Designing a minibinder against a Microbacterium DNA methylase

The surface covered by this binder was a patch of short strands and loops, where acidic side chains lay among exposed backbone and a few leucines and prolines. It belonged to a DNA modification methylase from Microbacterium, and the sequence used may represent just one domain. All structures and binding effects described here were computed, and none was measured.

The target: MLAAGALGTAVLLGASGCALISTQATTIQYSPSDGITVSAESGPVQIRNVLIVANEDGSAGNLLGAFVNSTDDNHTVSMEFGEPGSGISETVRVPANTVISLGVDGEEPILLEGIEMLPGSDVPASFQSGDGETILTDVPVLDGEQDYLAPFVPES

The 90-residue starting binder, which served as the first lead: GIRRYKHYIEIDLTGPYSEDDIEEIKEYAKKYNARSVSIKLIDLNNPDYQVNVPYNAKTGELKVYENGKLIDVKDIKDPDYKIKYRIALQ

Structure prediction before any mutation:
Amino acid sequence: MLAAGALGTAVLLGASGCALISTQATTIQYSPSDGITVSAESGPVQIRNVLIVANEDGSAGNLLGAFVNSTDDNHTVSMEFGEPGSGISETVRVPANTVISLGVDGEEPILLEGIEMLPGSDVPASFQSGDGETILTDVPVLDGEQDYLAPFVPES
Amino acid sequence: GIRRYKHYIEIDLTGPYSEDDIEEIKEYAKKYNARSVSIKLIDLNNPDYQVNVPYNAKTGELKVYENGKLIDVKDIKDPDYKIKYRIALQ
């Protein structure tokens, strides 16, 4: 799984025996494929499969996503949802060498309120961690009509 | 195929990307009187490569994200894609 055991081989031609051994193990996500990826320029925490599952009138939504910290330092992801300057700010603390997957394994989704999140739309958002850039993107909003998303519709 | 939900329509296609697909976003927005339309392009030969194109019909703003990084629409690559439209109904 890890490439560490192949270091001696890397010497042979600069063939970079340090190449990743498996493409599967660190990208296994049990989140739906409907989410988006945030550019790696946002910082040391990789942010993948981000989406919002909202109620019918778009007044509340639950944020889902995977936050991957493969570094030896603790990091916090800073996020803002909605129009710049009038949105909702949220954070996710991601300890060193940890994956936080919102909505899975006891990690509660993050409830968002106070912005419009109509199902089918996209919500402007920003993401940043560590020394990374503040990355502006658009986060998709879905509803619970798909069975795997239904548990994430916010309670009213 | 076409899937209809209460608040949005999804249309799934496969094929090479062309600039006509961007024009289809605007045509879908008009046809369905949509609030927004988006495309997701997933490279059939490299599923880790994705392009997302949200279009806001109210403002006319269209953005292109290559693996989350904003790019110019003319820089979208030409592989075969799994193409998903999401049309947000009023």
């Amino acid at each position: 799984m890890l490439a560490a055991g192949a270091l001696g081989t890397a010497v042979l031609l600069g063939a970079s025996g340090c190449a990743l051994i498996s493409t599967q193990a660190t990208t296994i996500q049990y989140s739906p494929s409907d989410g988006i990826t945030v550019s790696a320029e946002s910082g040391p925490v990789q942010i993948r499969n981000v989406l919002i599952v909202a109620n019918e009138d778009g007044s509340a939504g639950n944020l889902l996503g995977a936050f991957v910290n493969s570094t030896d330092d603790n990091h916090t992801v800073s996020m803002e949802f909605g129009e710049p300057g009038s949105g909702i700010s949220e954070t996710v603390r991601v300890p060193a060498n940890t994956v936080i997957s919102l909505g899975v394994d006891g990690e509660e989704p993050i409830l968002l309120e106070g912005i419009e999140m109509l199902p089918g739309s996209d919500v402007p958002a920003s993401f940043q961690s560590g020394d990374g850039e503040t990355i502006l993107t658009d986060v998709p909003v879905l509803d619970g009509e798909q069975d795997y998303l239904a548990p994430f519709v916010p309670e009213s | 195929g076409i899937r209809r939900y209460k608040h949005y329509i999804e249309i799934d296609l496969t094929g090479p990307y062309s600039e006509d697909d961007i024009e289809e976003i605007k045509e879908y927005a008009k046809k369905y009187n949509a609030r927004s339309v988006s495309i997701k392009l997933i490279d059939l030969n490299n599923p880790d490569y994705q392009v997302n194109v949200p279009y806001n019909a109210k403002t006319g703003e269209l953005k292109v994200y290559e693996n989350g990084k904003l790019i110019d629409v003319k820089d979208i690559k030409d592989p075969d894609y799994k193409i998903k439209y999401r049309i947000a109904l009023q």

The first candidate carried p.Tyr8Leu, and its predicted affinity fell sharply. Binder strand residue Tyr8 had rested against target Gly120, Leu142 and Asp143 and hydrogen bonded to Gln146. With leucine, no reliable complex emerged, perhaps because it offered neither the broad ring nor the hydroxyl.

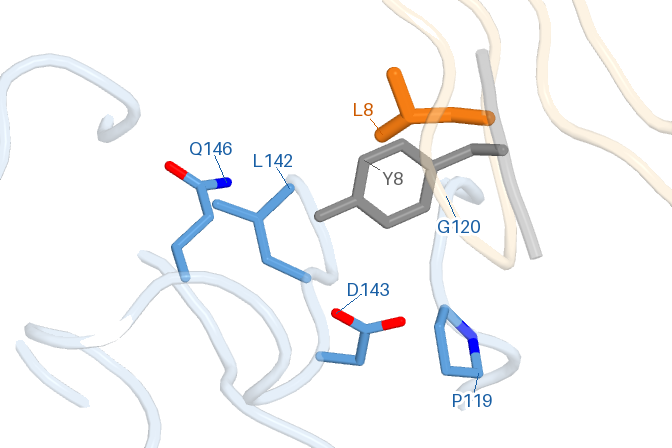
Position 8 in p.Tyr8Leu near target Gly120, Leu142, Asp143 and Gln146, with the old side chain gray, the new one orange and target residues blue. These views use one predicted model apiece and draw its polar contacts as dashes; the text follows the consensus of the predictions, so the two can differ.

Our calculations indicated that p.Gly68His strongly disfavored binding. The binder's loop glycine had grazed target Thr37, Ser39 and Ile135, and the variant could not be placed with confidence. A side chain may have crowded the target or strained the loop.

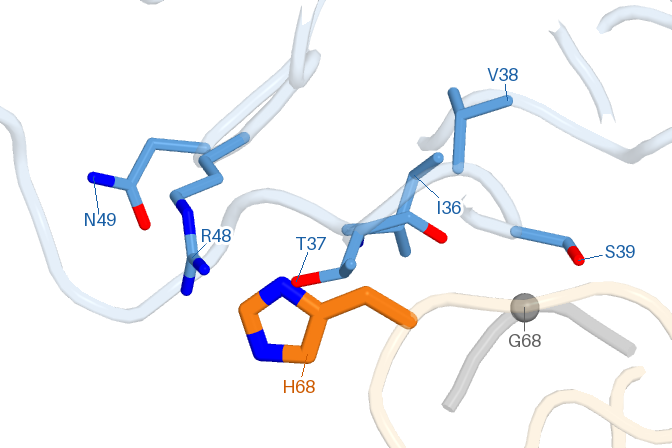
The p.Gly68His replacement beside target Thr37, Val38 and Ser39.

Next came p.Lys84Leu, probably much looser than the current lead. Binder strand residue Lys84 had formed a salt bridge with target Asp34. Leucine could not supply that charge, which may explain why no dependable arrangement was found.

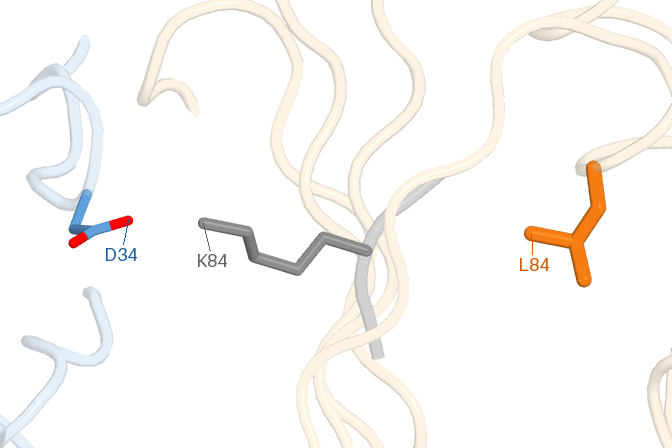
The p.Lys84Leu replacement and target Asp34.

The p.Ile25Met and p.Gln50Glu form performed better in the model and became the current lead. Binder helix position 25 made no lasting target contact before or after. On a binder strand, Gln50 had only brushed target Gly35, whereas Glu50 hydrogen bonded to the backbone of Thr37 as the binder shifted. Carboxylates are good acceptors for backbone NH groups, though this pairing could not separate the two replacements' effects.

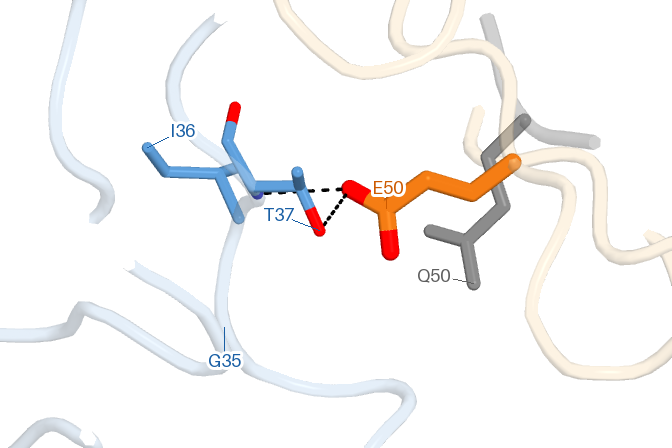
The p.Gln50Glu replacement beside target Gly35, Ile36 and Thr37.

For p.Thr14Glu, predicted affinity stayed about level, and the lead was retained. Neither side chain at this binder strand position engaged the target steadily. A new contact between binder His7 and target Glu56 brought no evident gain.

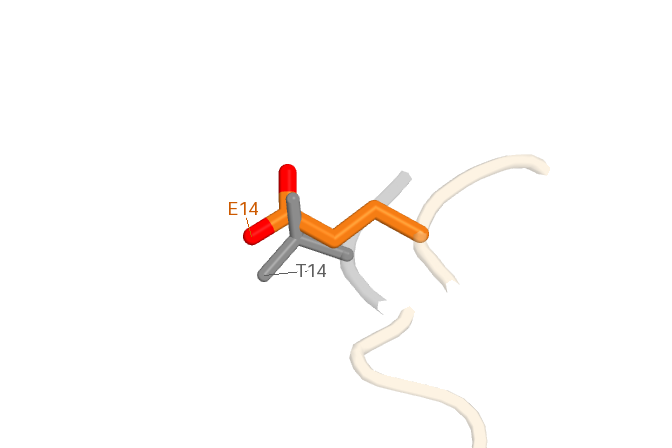
The p.Thr14Glu replacement, with no target residue close enough to draw.

Calculations indicated that p.Glu50Gly heavily disfavored the complex. The bond to target Thr37 vanished and the binder moved, gaining some contacts through its Lys6 and His7 but losing bonds from Lys6, Tyr65 and Lys69. This suggested that Glu50 helped hold the interface in register, although glycine may also have loosened the strand.

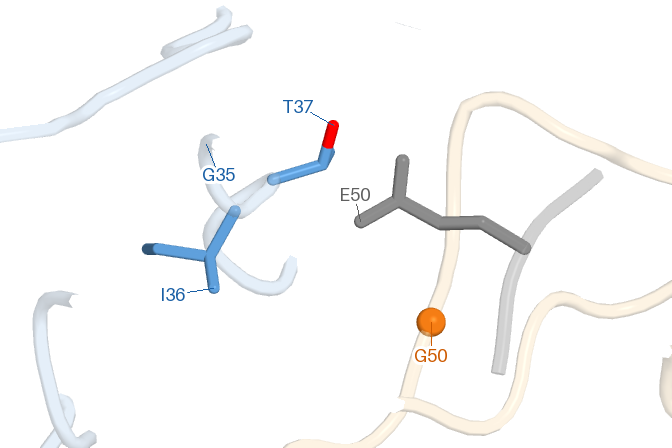
The p.Glu50Gly replacement beside target Gly35, Ile36 and Thr37.

The p.Ser36Val candidate was probably far looser than the current lead. Binder strand residue Ser36 had lightly touched target Gly120, and valine left the binding mode uncertain. Its branched side chain may have been too bulky so near the target backbone.

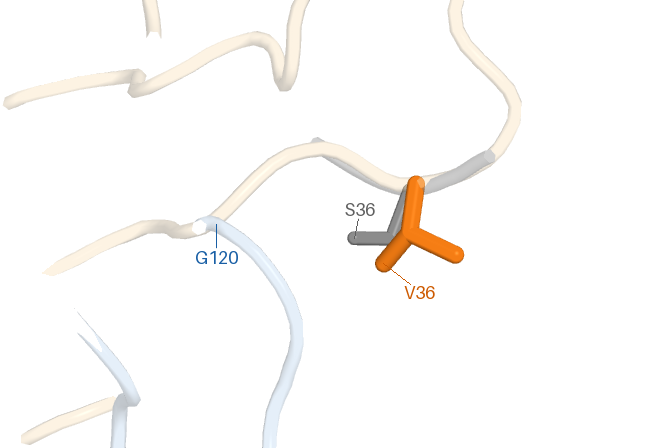
The p.Ser36Val replacement and target Gly120.

Against the target, the p.Ala88Ser form was predicted to perform worse. Both residues at this binder strand position lay against target Gly120, and the shifted binder even gained a hydrogen bond from its Ser36 to that glycine's backbone. The contacts did not explain the decline, though burying a hydroxyl can be costly.

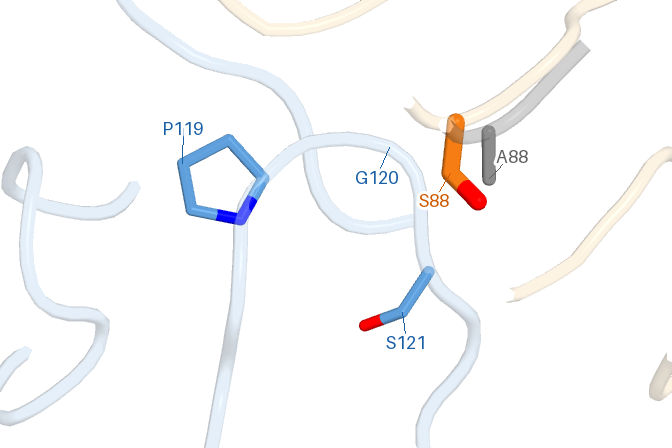
The p.Ala88Ser replacement near target Pro119, Gly120 and Ser121.

With p.Lys6Leu and p.Gly68Lys together, predicted affinity dropped steeply. Binder loop residue Lys6 had made a salt bridge with target Glu56 and a backbone hydrogen bond to Glu145, while Gly68 had skimmed the stretch from Thr37 to Ser39. No credible complex remained. Lost charge at position 6, added bulk at 68, or both could have been responsible.

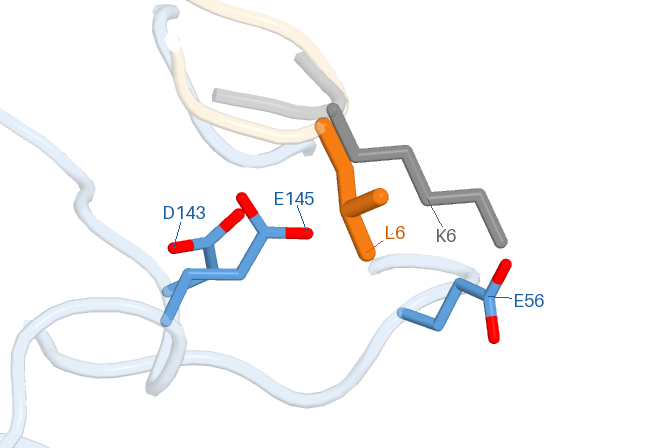
The p.Lys6Leu replacement near target Glu56, Asp143 and Glu145.

Calculations on p.Arg35Tyr with p.Lys40Tyr indicated that binding was strongly disfavored. On one binder strand, Arg35 had leaned on target Leu118, and Lys40 had touched Ser33 and hydrogen bonded to the Gly35 backbone. The model found no convincing fit, possibly because stiff, neutral rings stood in poorly for flexible cations on an acidic surface.

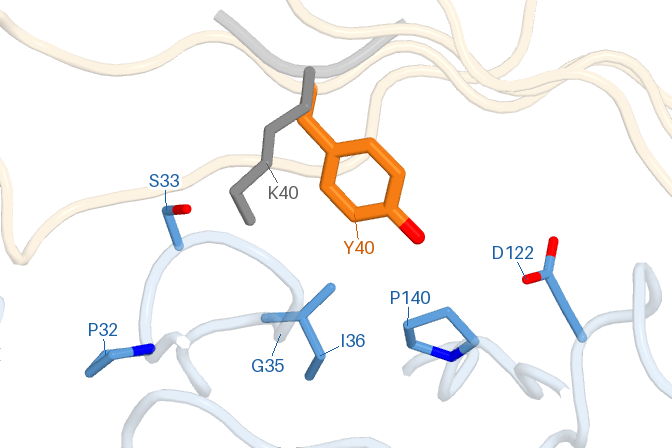
The p.Lys40Tyr replacement near target Ser33, Gly35 and Asp122.

Then came p.Lys69Tyr, probably much looser than the current lead. Binder loop residue Lys69 had lain against target Glu41 in a salt bridge. The variant had no well-defined placement, which suggested that the charge pair mattered.

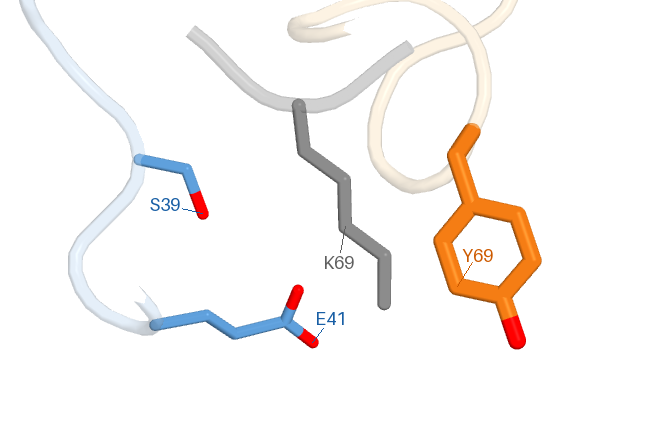
The p.Lys69Tyr replacement near target Ser39 and Glu41.

The p.Ile42Phe form performed roughly on a par with the current lead in the model and was not kept. Either side chain on this binder strand met target Ser33, a small polar partner with little to offer a larger ring. The binder shifted and its Asp48 paired with target Arg48, to no clear benefit.

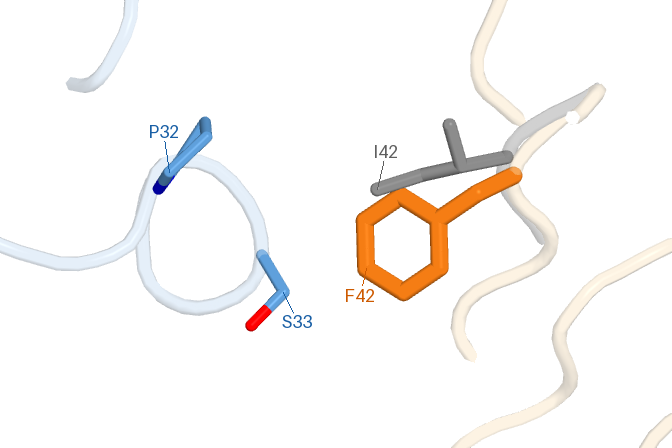
The p.Ile42Phe replacement beside target Pro32 and Ser33.

For p.Lys63Arg with p.Tyr65Lys, predicted affinity fell a long way. Binder strand residues Lys63 and Tyr65 had shared target Asp138, through a salt bridge and a hydrogen bond respectively, and the ring had covered Thr37's distant neighbor in sequence, Thr137. No trustworthy complex formed. Arginine preserved the charge, so the missing ring was the likelier cause, but neither replacement was tested alone.

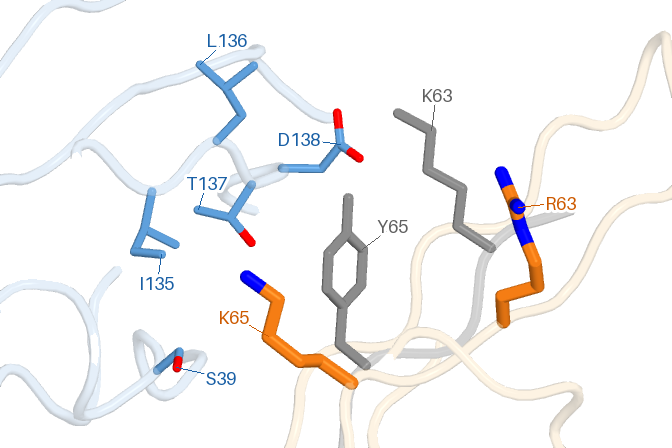
The p.Lys63Arg and p.Tyr65Lys replacements near target Thr137 and Asp138.

Our calculations indicated that p.Glu10Ile favored complex formation, and this candidate became the current lead. Binder strand residue Glu10 had sat near the like-charged target Asp34, whereas isoleucine nestled against Asp34 and Leu142. Relief of repulsion plausibly helped. The binder also shifted: its Arg3 reached target Pro32, Asp34 and Gln146, while Tyr5 and Lys6 gave up contacts with Glu145 and Glu56.

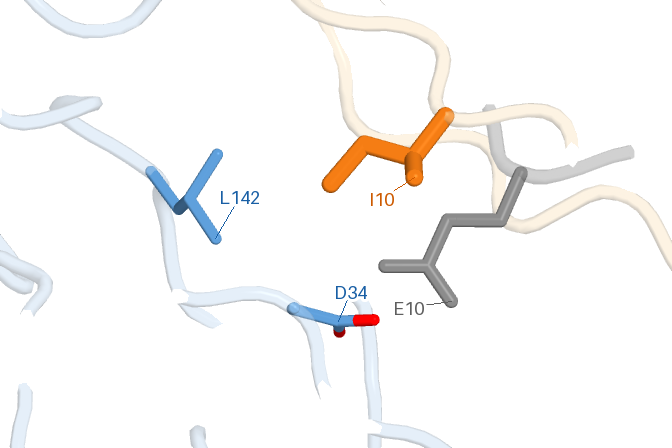
The p.Glu10Ile replacement with target Asp34 and Leu142.

The candidate combining p.Tyr8His and p.Arg35Leu was probably looser than the current lead. Binder Tyr8 had by now spanned target Gly120, Asp122, Pro140 and Leu142, hydrogen bonding to Asp122, but histidine retained only Leu142. Leu35 kept Arg35's contact with target Gly120 while losing Leu118 and a hydrogen bond to the Pro119 backbone. Binder Ile10 also slipped off Leu142. Both shorter side chains seemed to lack reach.

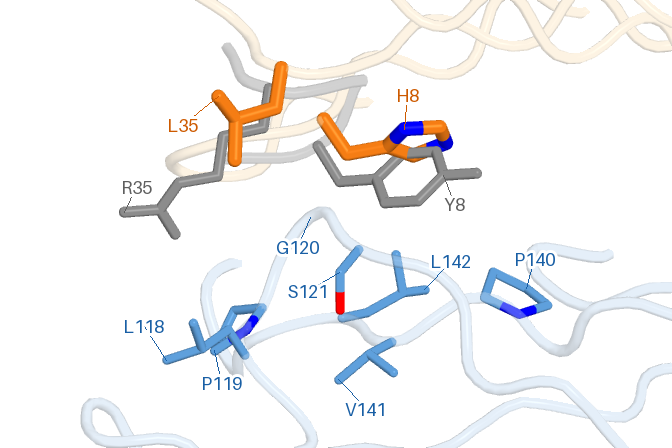
The p.Tyr8His and p.Arg35Leu replacements near target Leu118, Pro119, Gly120 and Leu142.

The p.Tyr8Lys and p.Asp20Asn form was predicted to perform far worse. Binder helix residue Asp20 had scarcely met target Leu20, while Tyr8 had made the broad contact just described. The variant's position could not be resolved. Losing the ring was the stronger suspect, in keeping with the other replacements at position 8.

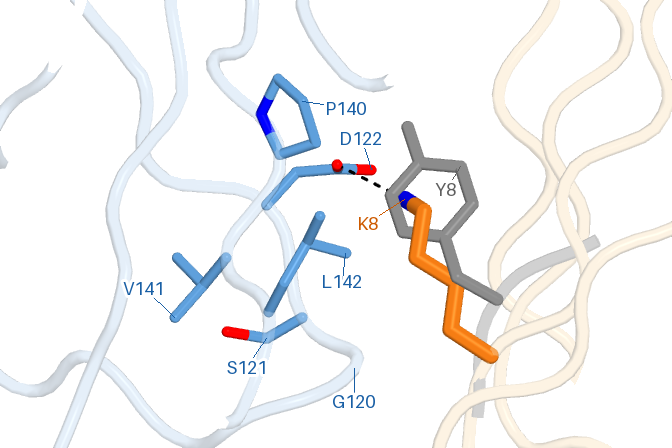
The p.Tyr8Lys replacement near target Gly120, Asp122, Pro140 and Leu142.

For p.Asp21Leu, predicted affinity rose, and the replacement was carried forward. Binder helix residue Asp21 had brushed target Leu20 and Ile21, yet leucine made no steady contact. As the binder shifted, its Tyr5 and Lys6 regained their contacts with target Glu145 and Glu56, and Arg3 let go. Local contacts did not explain the gain; leucine's preference for helices or the removal of a negative charge may have contributed.

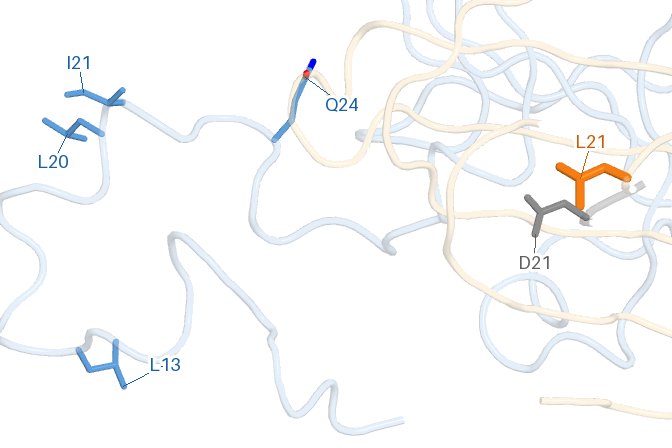
The p.Asp21Leu replacement near target Leu20 and Ile21.

That candidate was the best overall, carrying p.Glu10Ile, p.Asp21Leu, p.Ile25Met and p.Gln50Glu. It was predicted to bind far better than the start, with a confidently modelled interface.

The final binder: GIRRYKHYIIIDLTGPYSEDLIEEMKEYAKKYNARSVSIKLIDLNNPDYEVNVPYNAKTGELKVYENGKLIDVKDIKDPDYKIKYRIALQ

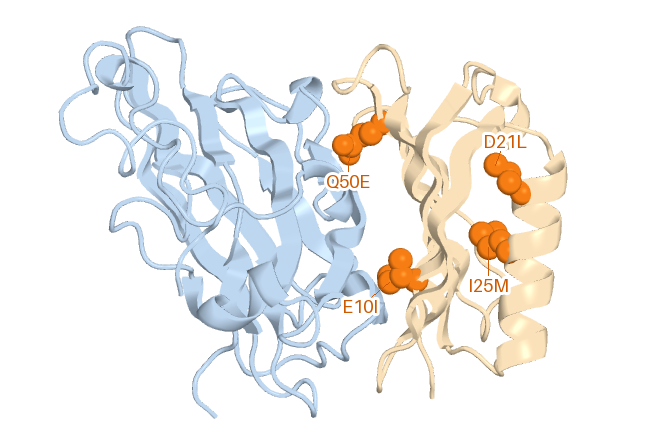
The final complex, with the target pale blue, the binder pale orange and side chains that differ from the start as orange spheres.

For this target, the predictions favored positive charges facing its carboxylates: binder Lys6 at Glu56, Lys63 at Asp138, Lys69 at Glu41, Lys84 at Asp34 and Arg86 at Asp122. Of these, only Lys69 and Lys84 were tested alone. They also favored tyrosines that combined a broad ring with a hydrogen bond, Tyr8 over target Gly120 and Leu142 and, less certainly, Tyr65 at Thr137 and Asp138. Binder Glu50 and Lys40 bonded to exposed target backbone at Thr37 and Gly35, while Arg35 reached Leu118 and Ser121.

The predictions argued against bulk at binder Gly68 and Ser36, a hydroxyl at Ala88, and trading salt-bridging lysines for neutral residues. They preferred hydrophobic residues to acids at binder positions 10 and 21, although neither touched the target steadily in the final model.